Shaping an antibody to an acidic patch on a staphylococcal glycosyltransferase

How can a binder bury hydrophobic side chains that lie among carboxylates? Covering nonpolar surface is generally favorable, but a charged group stripped of water needs a partner. This site on a glycosyltransferase family 2 protein from Staphylococcus poses that problem to an antibody Fv. The structures and binding effects described here are all calculated, and none is measured.

The target sequence, possibly a single domain, is: MEKLLSIVVPVYNNAYFLETCIESINKLNINKDKIEAIFVDDRSSDNSLEIVESFATKYDFIKVIQLAENTGSPS

The starting antibody is: VH: QVQLVQSGAEVKKPGSSVKVSCKASGYTVSKFFMHWVRQAPGQGLEWIGYIYPKRDRIEYNQKFKDKATITADESTNTAYMELSSLRSEDTAVYYCARGTIFDGYWGQGTLVTVSS VL: DIQMTQSPSTLSASVGDRVTITCSASSSVFLLHWYQQKPGKAPKLLIYTASNLASGVPARFSGSGSGTEFTLTISSLQPDDFATYYCHQLQQLPDTFGQGTKVEVK

Computed backbone of the complex, before any changes:
Amino acid sequence: MEKLLSIVVPVYNNAYFLETCIESINKLNINKDKIEAIFVDDRSSDNSLEIVESFATKYDFIKVIQLAENTGSPS
Amino acid sequence: QVQLVQSGAEVKKPGSSVKVSCKASGYTVSKFFMHWVRQAPGQGLEWIGYIYPKRDRIEYNQKFKDKATITADESTNTAYMELSSLRSEDTAVYYCARGTIFDGYWGQGTLVTVSS
Amino acid sequence: DIQMTQSPSTLSASVGDRVTITCSASSSVFLLHWYQQKPGKAPKLLIYTASNLASGVPARFSGSGSGTEFTLTISSLQPDDFATYYCHQLQQLPDTFGQGTKVEVK
């Protein structure tokens, strides 16, 4: 499916802002099949990973990826 | 239907180790966070750590970093927590819990008693 | 570590009473859960993310608050509600719980 909007969000010790960010995207008056939010995990020490993975089970537009360490940043 | 069934109660001597199992059914253990929580007799709840096999992540409460080892076995759909160098202060009910930030499913608890 | 302080530690109440339990966090959180625990049983999730009722939980339970101050309310206490209640922050590692509030028969 072709996306009209792809949003890439870094996930590193920003748990407090992730819920607000995700719910703002969910409230957009747009067909969610045409958007994706890609959360890039960089080994957070807070619960940012659990937050985004939890929302990925709730909203189909959320994707979570983990950075590869063998190619430098970002990959 | 999600269900977590833990291994039975254990009585252990100080200095020994114990491995508590948490068998999941109704979902794939590697796809969700599995947390471990303990409760000493008459006391509150204390978080030990989690494993999230999907992203190869394990995190411990610093208090338990040298006490607990959390693992998961995808072939048996079972999570484990091993406690080493047991002391009487480790006597508690140990719970596994699976969930997202929107829900939570708990095992029935495993009583580990450490006494001479 | 984020410390969670519950008040009161013990509360005596009668069936039909409105019960209020508070939870105070040492720094601001939004991921705050409330659990009910009965003797010999695992905790049961009542409220997730401060104010959302978990599946299968009676509507007499509600949660409110934000920032550092949170409240669990039981609008009309029922016999099944005599239990210990815990708040739980899962925003920062390590996860931390309040010390518990025991709701007992007056």

Numbering is sequential along each chain. Antibody residues are labelled heavy or light, and all others belong to the target. The site centers on a helix bearing Leu49, Glu50, Ile51, Glu53, Ser54 and Phe55. Nearby are a loop containing Asn47, a strand bearing Asp41, and another helix with Ala15, Tyr16 and Glu19. Each mutant is built from and compared with the reference, the best design so far.

Mutant 1 combines heavy p.Tyr52Phe and light p.Leu31Gly. The tyrosine lies against Leu49 and Glu53, hydrogen bonding to the latter, while the leucine touches Ile51. The pair is predicted to be tolerated, and the reference stands. Heavy Phe52 keeps the packing without the bond, and light Gly31 has no lasting contact. Neither lost interaction seems essential.

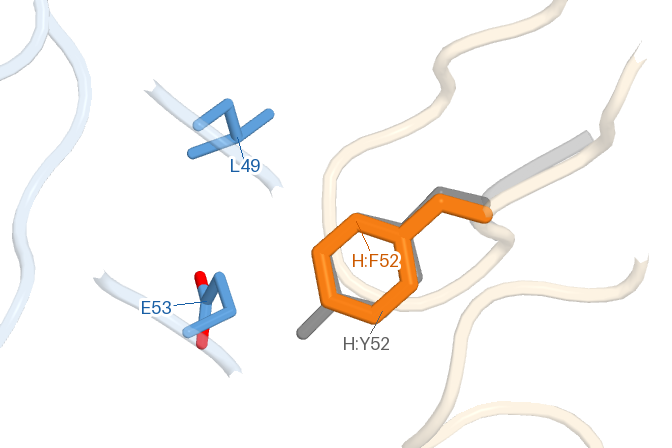
Heavy p.Tyr52Phe beside Leu49 and Glu53, with the old side chain gray, the new one orange and target residues blue. Dashes in these pictures mark polar contacts in a single prediction; the discussion ignores those that don't recur across predictions.

Mutant 2 carries light p.Phe30Tyr and light p.Gln91Ile. In CDR-L1 the phenylalanine rests on Tyr16 and Glu19, and in CDR-L3 the glutamine forms a backbone-to-backbone hydrogen bond with Asn47. The modelled interface improves, making this the reference. Light Tyr30 adds a hydrogen bond to the Ala15 backbone, and light Ile91 keeps its bond while packing against Ala15 and Tyr16. Either addition could explain the gain.

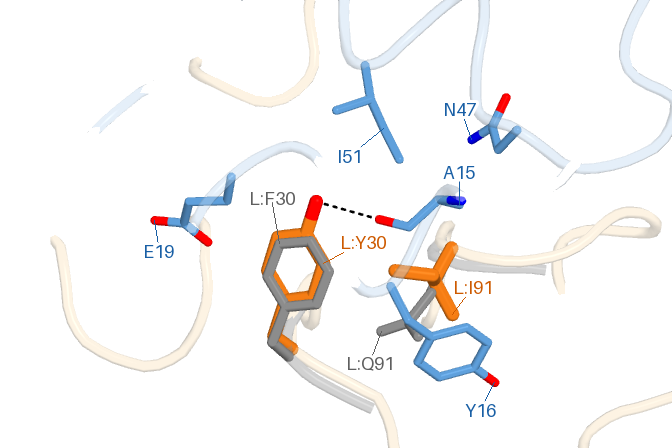
Light p.Phe30Tyr and p.Gln91Ile with Ala15, Tyr16, Glu19 and Asn47.

Mutant 3 introduces heavy p.Arg57Val and light p.Ile91Asn. Although close to the positive Arg43, this CDR-H2 arginine forms a salt bridge with Asp41, bonds to Gln66 and the Ser44 backbone, and packs against Leu49. The isoleucine holds the contacts just described. The combination is predicted to be damaging and is dropped. Both replacements only graze the target, and light Tyr30 loses its Ala15 bond. Valine has neither arginine's reach nor its charge, a plausible cost, though the asparagine may share the blame.

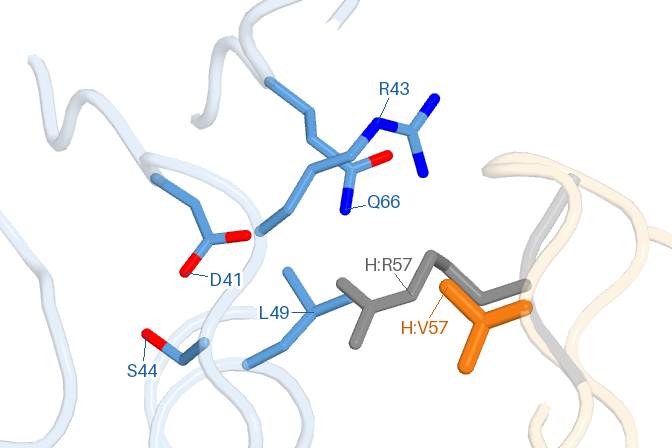
Heavy p.Arg57Val among Asp41, Arg43, Ser44, Leu49 and Gln66.

Mutant 4 pairs heavy p.Tyr50Lys with light p.Ser27Gly. The tyrosine just brushes Asn47, and the serine has no stable contact. The prediction is essentially unchanged, so the reference stays. Heavy Lys50 bonds to Asn47 and forms a salt bridge with Glu50, while light Gly27 remains uninvolved. The cost of desolvating lysine may cancel what the new pairing earns.

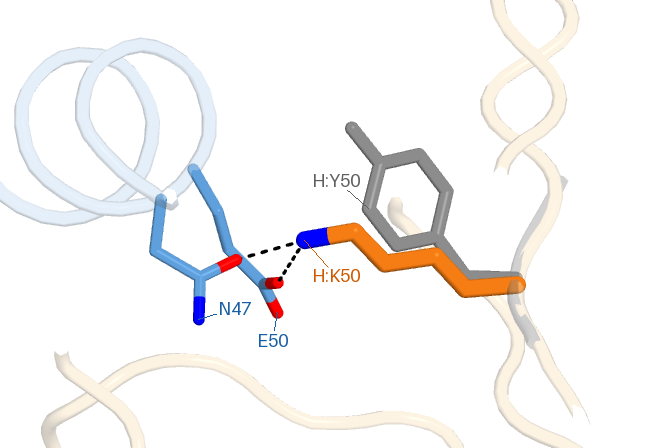
Heavy p.Tyr50Lys near Asn47 and Glu50.

In mutant 5 the mutations are heavy p.Phe102Tyr and light p.Leu31Ile. The CDR-H3 phenylalanine lies over Ser54, Phe55 and Lys58, and the leucine meets Ile51. The modelled interface deteriorates, and neither mutation is kept. No reliable binding arrangement emerges, so contacts cannot explain the loss. An added hydroxyl or a shifted branch point might fit poorly here.

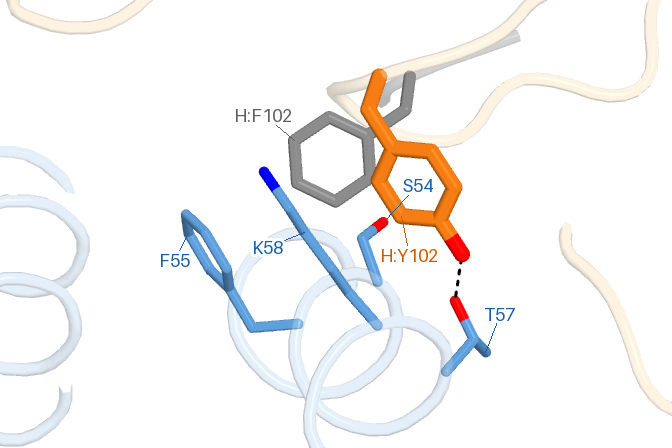
Heavy p.Phe102Tyr with Ser54, Phe55 and Lys58.

Mutant 6 makes heavy p.Phe33Leu and heavy p.Tyr50Leu. The CDR-H1 phenylalanine spans Leu49, Glu50 and Glu53, whereas the tyrosine is marginal at Asn47. These are predicted to be severely damaging, leaving the reference in place. The complex cannot be modelled with confidence. Losing the broad ring at heavy 33 is a reasonable suspect, but it is not tested alone.

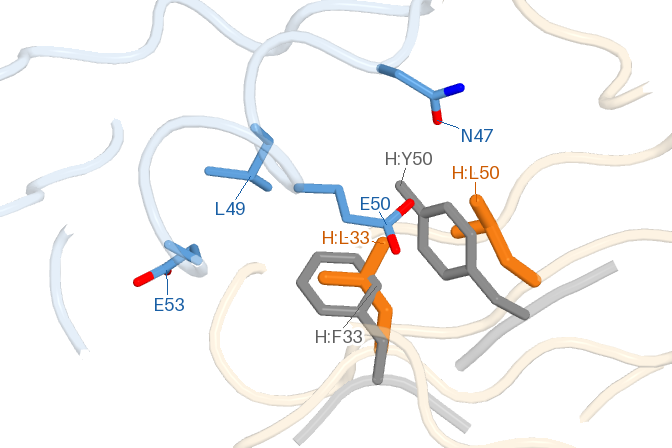
Heavy p.Phe33Leu and p.Tyr50Leu with Asn47, Leu49, Glu50 and Glu53.

Mutant 7 joins heavy p.Ile101Thr to heavy p.Phe102Tyr. The isoleucine contacts Ile51, Ser54 and Phe55 and bonds to Ser54 through its backbone, next to the phenylalanine on Ser54, Phe55 and Lys58. The modelled interface deteriorates sharply, and the mutant is discarded. Again there is no trustworthy pose. Both mutations bring hydroxyls toward a largely nonpolar patch, and the recurrence of heavy Tyr102 casts suspicion on it without isolating it.

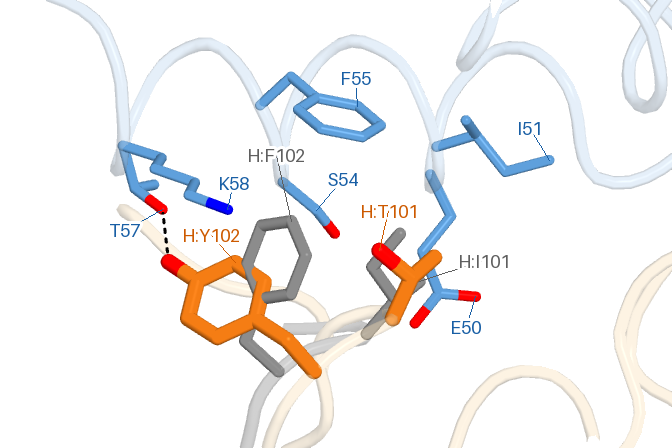
Heavy p.Ile101Thr and p.Phe102Tyr beside Ile51, Ser54, Phe55 and Lys58.

Mutant 8 tests heavy p.Tyr52Leu and light p.Gln92Asp. The tyrosine engages Leu49 and Glu53, and the glutamine leans on Tyr16. Together they are predicted to be tolerated, and the reference holds. Heavy Leu52 retains packing on Glu53, while light Asp92 skims the Asn47 loop. Apparently heavy 52 can do without its ring as well as its hydroxyl.

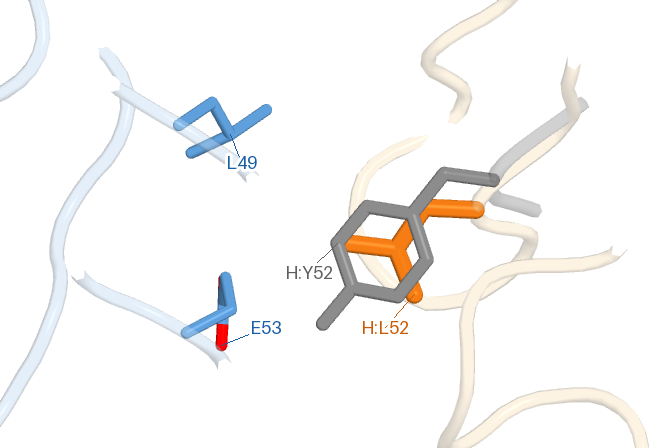
Heavy p.Tyr52Leu next to Leu49 and Glu53.

Mutant 9 brings heavy p.Gly99Arg and light p.Leu31Trp. The CDR-H3 glycine scarcely reaches Glu50, and the leucine touches only Ile51. This pair is predicted to be advantageous and becomes the reference. Heavy Arg99 lies along Glu50 and forms a salt bridge with it. Light Trp31 covers Glu19, Ile51 and Phe55, taking over the Ala15 backbone bond from light Tyr30. Pairing a carboxylate and bridging the helices with an indole may both help.

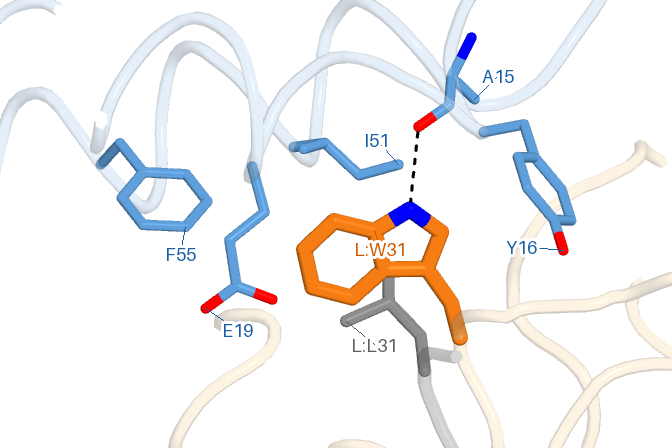
Light p.Leu31Trp with Ala15, Glu19, Ile51 and Phe55.

Mutant 10 contains light p.Ser28Tyr and light p.Trp31Lys. The serine sits at the edge of Tyr16, and the tryptophan bridges the helices. The predicted damage is large, so both are rejected. Light Tyr28 gains packing and a backbone hydrogen bond with Tyr16, but light Lys31 hardly meets Glu19. Losing the indole's coverage probably matters, and a nearby acid does not guarantee lysine a salt bridge.

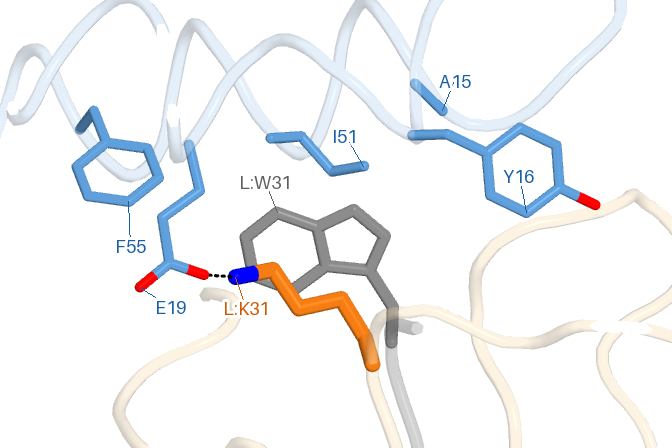
Light p.Trp31Lys with Ala15, Glu19, Ile51 and Phe55.

Mutant 11 combines heavy p.Ile101Val, light p.Thr49Ser and the reversion light p.Ile91Gln. Heavy Ile101 sits on Ile51, Ser54 and Phe55, light Thr49 grazes Glu19, and light Ile91 meets Tyr16 and Asn47. The modelled interface improves, and all are carried into the new reference. Valine gives up Phe55 but keeps the other contacts, while serine and glutamine behave like their predecessors. Elsewhere, light Ser28 gains a hydrogen bond to Tyr16, and light Asp95 one to Asn47. A subtle resettling may be responsible, but the contacts single out no mutation.

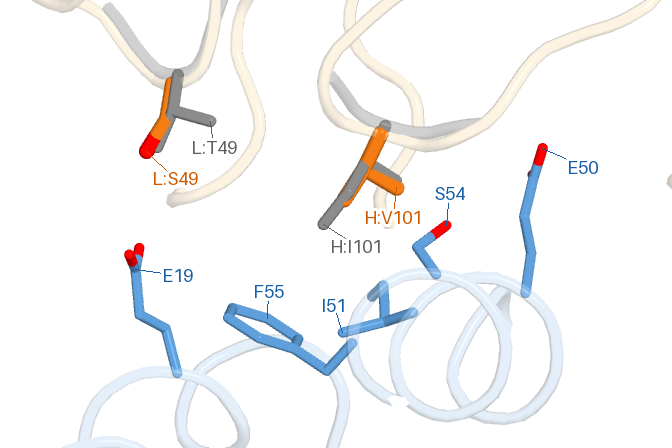
Heavy p.Ile101Val and light p.Thr49Ser with Glu19, Ile51, Ser54 and Phe55.

Mutant 12 has heavy p.Tyr50Ala and light p.Tyr30Trp. The heavy tyrosine borders Asn47, and the light one now both packs on Tyr16 and Glu19 and bonds to Glu19. The result is predicted to be damaging, and the reference remains. Light Trp30 preserves those contacts, heavy Ala50 makes none, and heavy Arg57 loses its Asp41 salt bridge. Removing bulk at heavy 50 may unsettle its neighbors, though the larger light ring could also contribute.

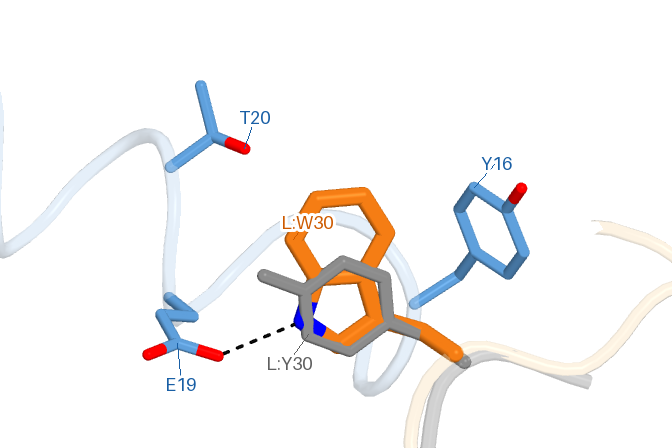
Light p.Tyr30Trp beside Tyr16 and Glu19.

Mutant 13 applies heavy p.Arg99Glu and light p.Gln92Tyr. The arginine pairs with Glu50, and the glutamine now lightly touches Asp46 and Asn47. The modelled interface deteriorates greatly, and the pair is abandoned. Light Tyr92 packs against Asp46, but heavy Glu99 and light Asp95 both lie close to Glu50. Repulsion in place of a salt bridge is the likeliest cause.

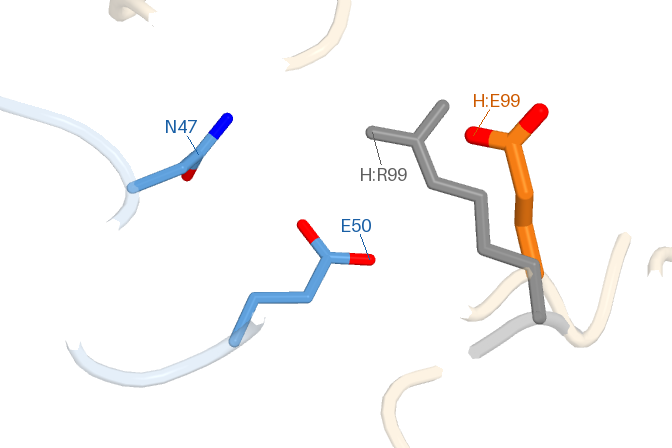
Heavy p.Arg99Glu near Asn47 and Glu50.

Mutant 14 groups heavy p.Tyr52Trp, light p.Ser28Ala and light p.Tyr30Asp. The original residues hydrogen bond to Glu53, Tyr16 and Glu19 respectively, and both tyrosines also pack. The set is predicted to be highly damaging and is not retained. Heavy Trp52 lies against Leu49 and Glu53, light Ala28 loses contact, and light Asp30 only brushes Tyr16. Trading a ring for an acid near Glu19 looks costly. The tryptophan's bulk may matter too, since heavy Arg55 and Arg57 lose their bonds to Gln66.

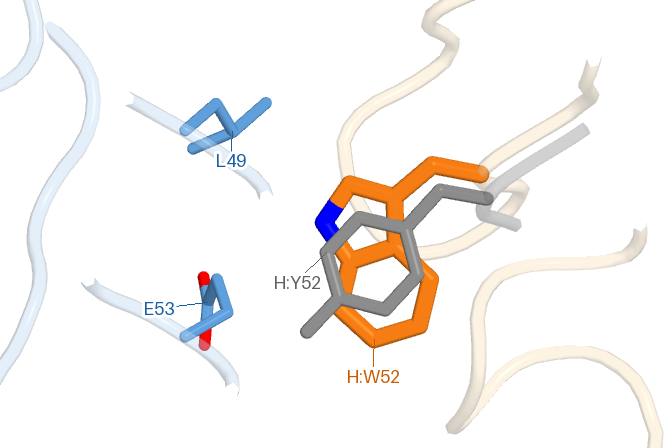
Heavy p.Tyr52Trp against Leu49 and Glu53.

Mutant 15 comprises heavy p.Arg57Ser, light p.Gln91Leu and light p.Gln92Val. The arginine links Asp41, Ser44, Leu49 and Gln66, light Gln91 meets Tyr16 and Asn47, and light Gln92 skirts Asp46 and Asn47. The modelled interface deteriorates markedly, so the reference is kept. Light Leu91 adds packing on Ala15 and light Val92 a backbone bond to Asn47, but heavy Ser57 retains only a glancing contact with Leu49. As in mutant 3, the lost arginine network is the leading suspect.

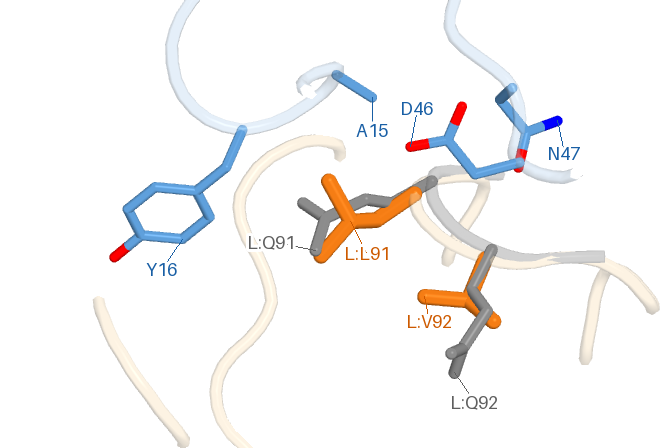
Light p.Gln91Leu and p.Gln92Val with Ala15, Tyr16, Asp46 and Asn47.

The best design overall is mutant 11, which differs from the start by heavy p.Gly99Arg and p.Ile101Val and light p.Phe30Tyr, p.Leu31Trp and p.Thr49Ser. It is predicted to be far better than the starting antibody, although confidence in its modelled interface is moderate.

Its sequence is: VH: QVQLVQSGAEVKKPGSSVKVSCKASGYTVSKFFMHWVRQAPGQGLEWIGYIYPKRDRIEYNQKFKDKATITADESTNTAYMELSSLRSEDTAVYYCARRTVFDGYWGQGTLVTVSS VL: DIQMTQSPSTLSASVGDRVTITCSASSSVYWLHWYQQKPGKAPKLLIYSASNLASGVPARFSGSGSGTEFTLTISSLQPDDFATYYCHQLQQLPDTFGQGTKVEVK

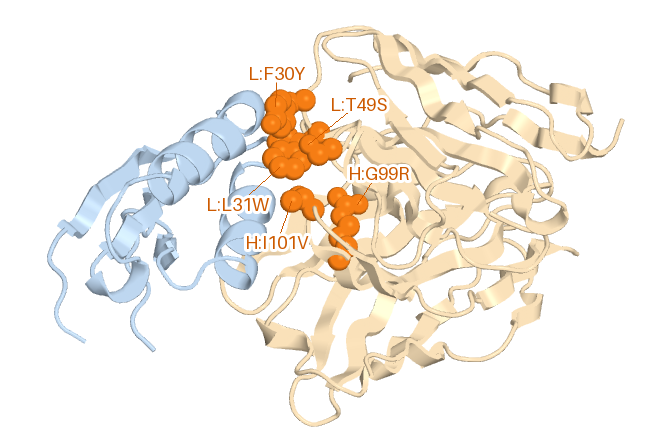
The final complex, with the target pale blue, the binder pale orange and side chains that differ from the start as orange spheres.

For this target, the predictions favor arginines facing the acids: heavy 99 at Glu50, heavy 57 at Asp41 and the never-mutated heavy 55 at Glu53. They favor phenylalanine at heavy 33 and 102, valine or isoleucine at heavy 101, and rings that also hydrogen bond in CDR-L1, namely light Tyr30 and Trp31. CDR-L3 holds Asn47 largely through its backbone, and heavy 52 accepts phenylalanine or leucine. The predictions argue against acids near Glu50 or Glu19, short side chains at heavy 57, lysine at light 31 and hydroxyls at heavy 101 and 102. Because the mutations always come in groups, each preference remains an inference.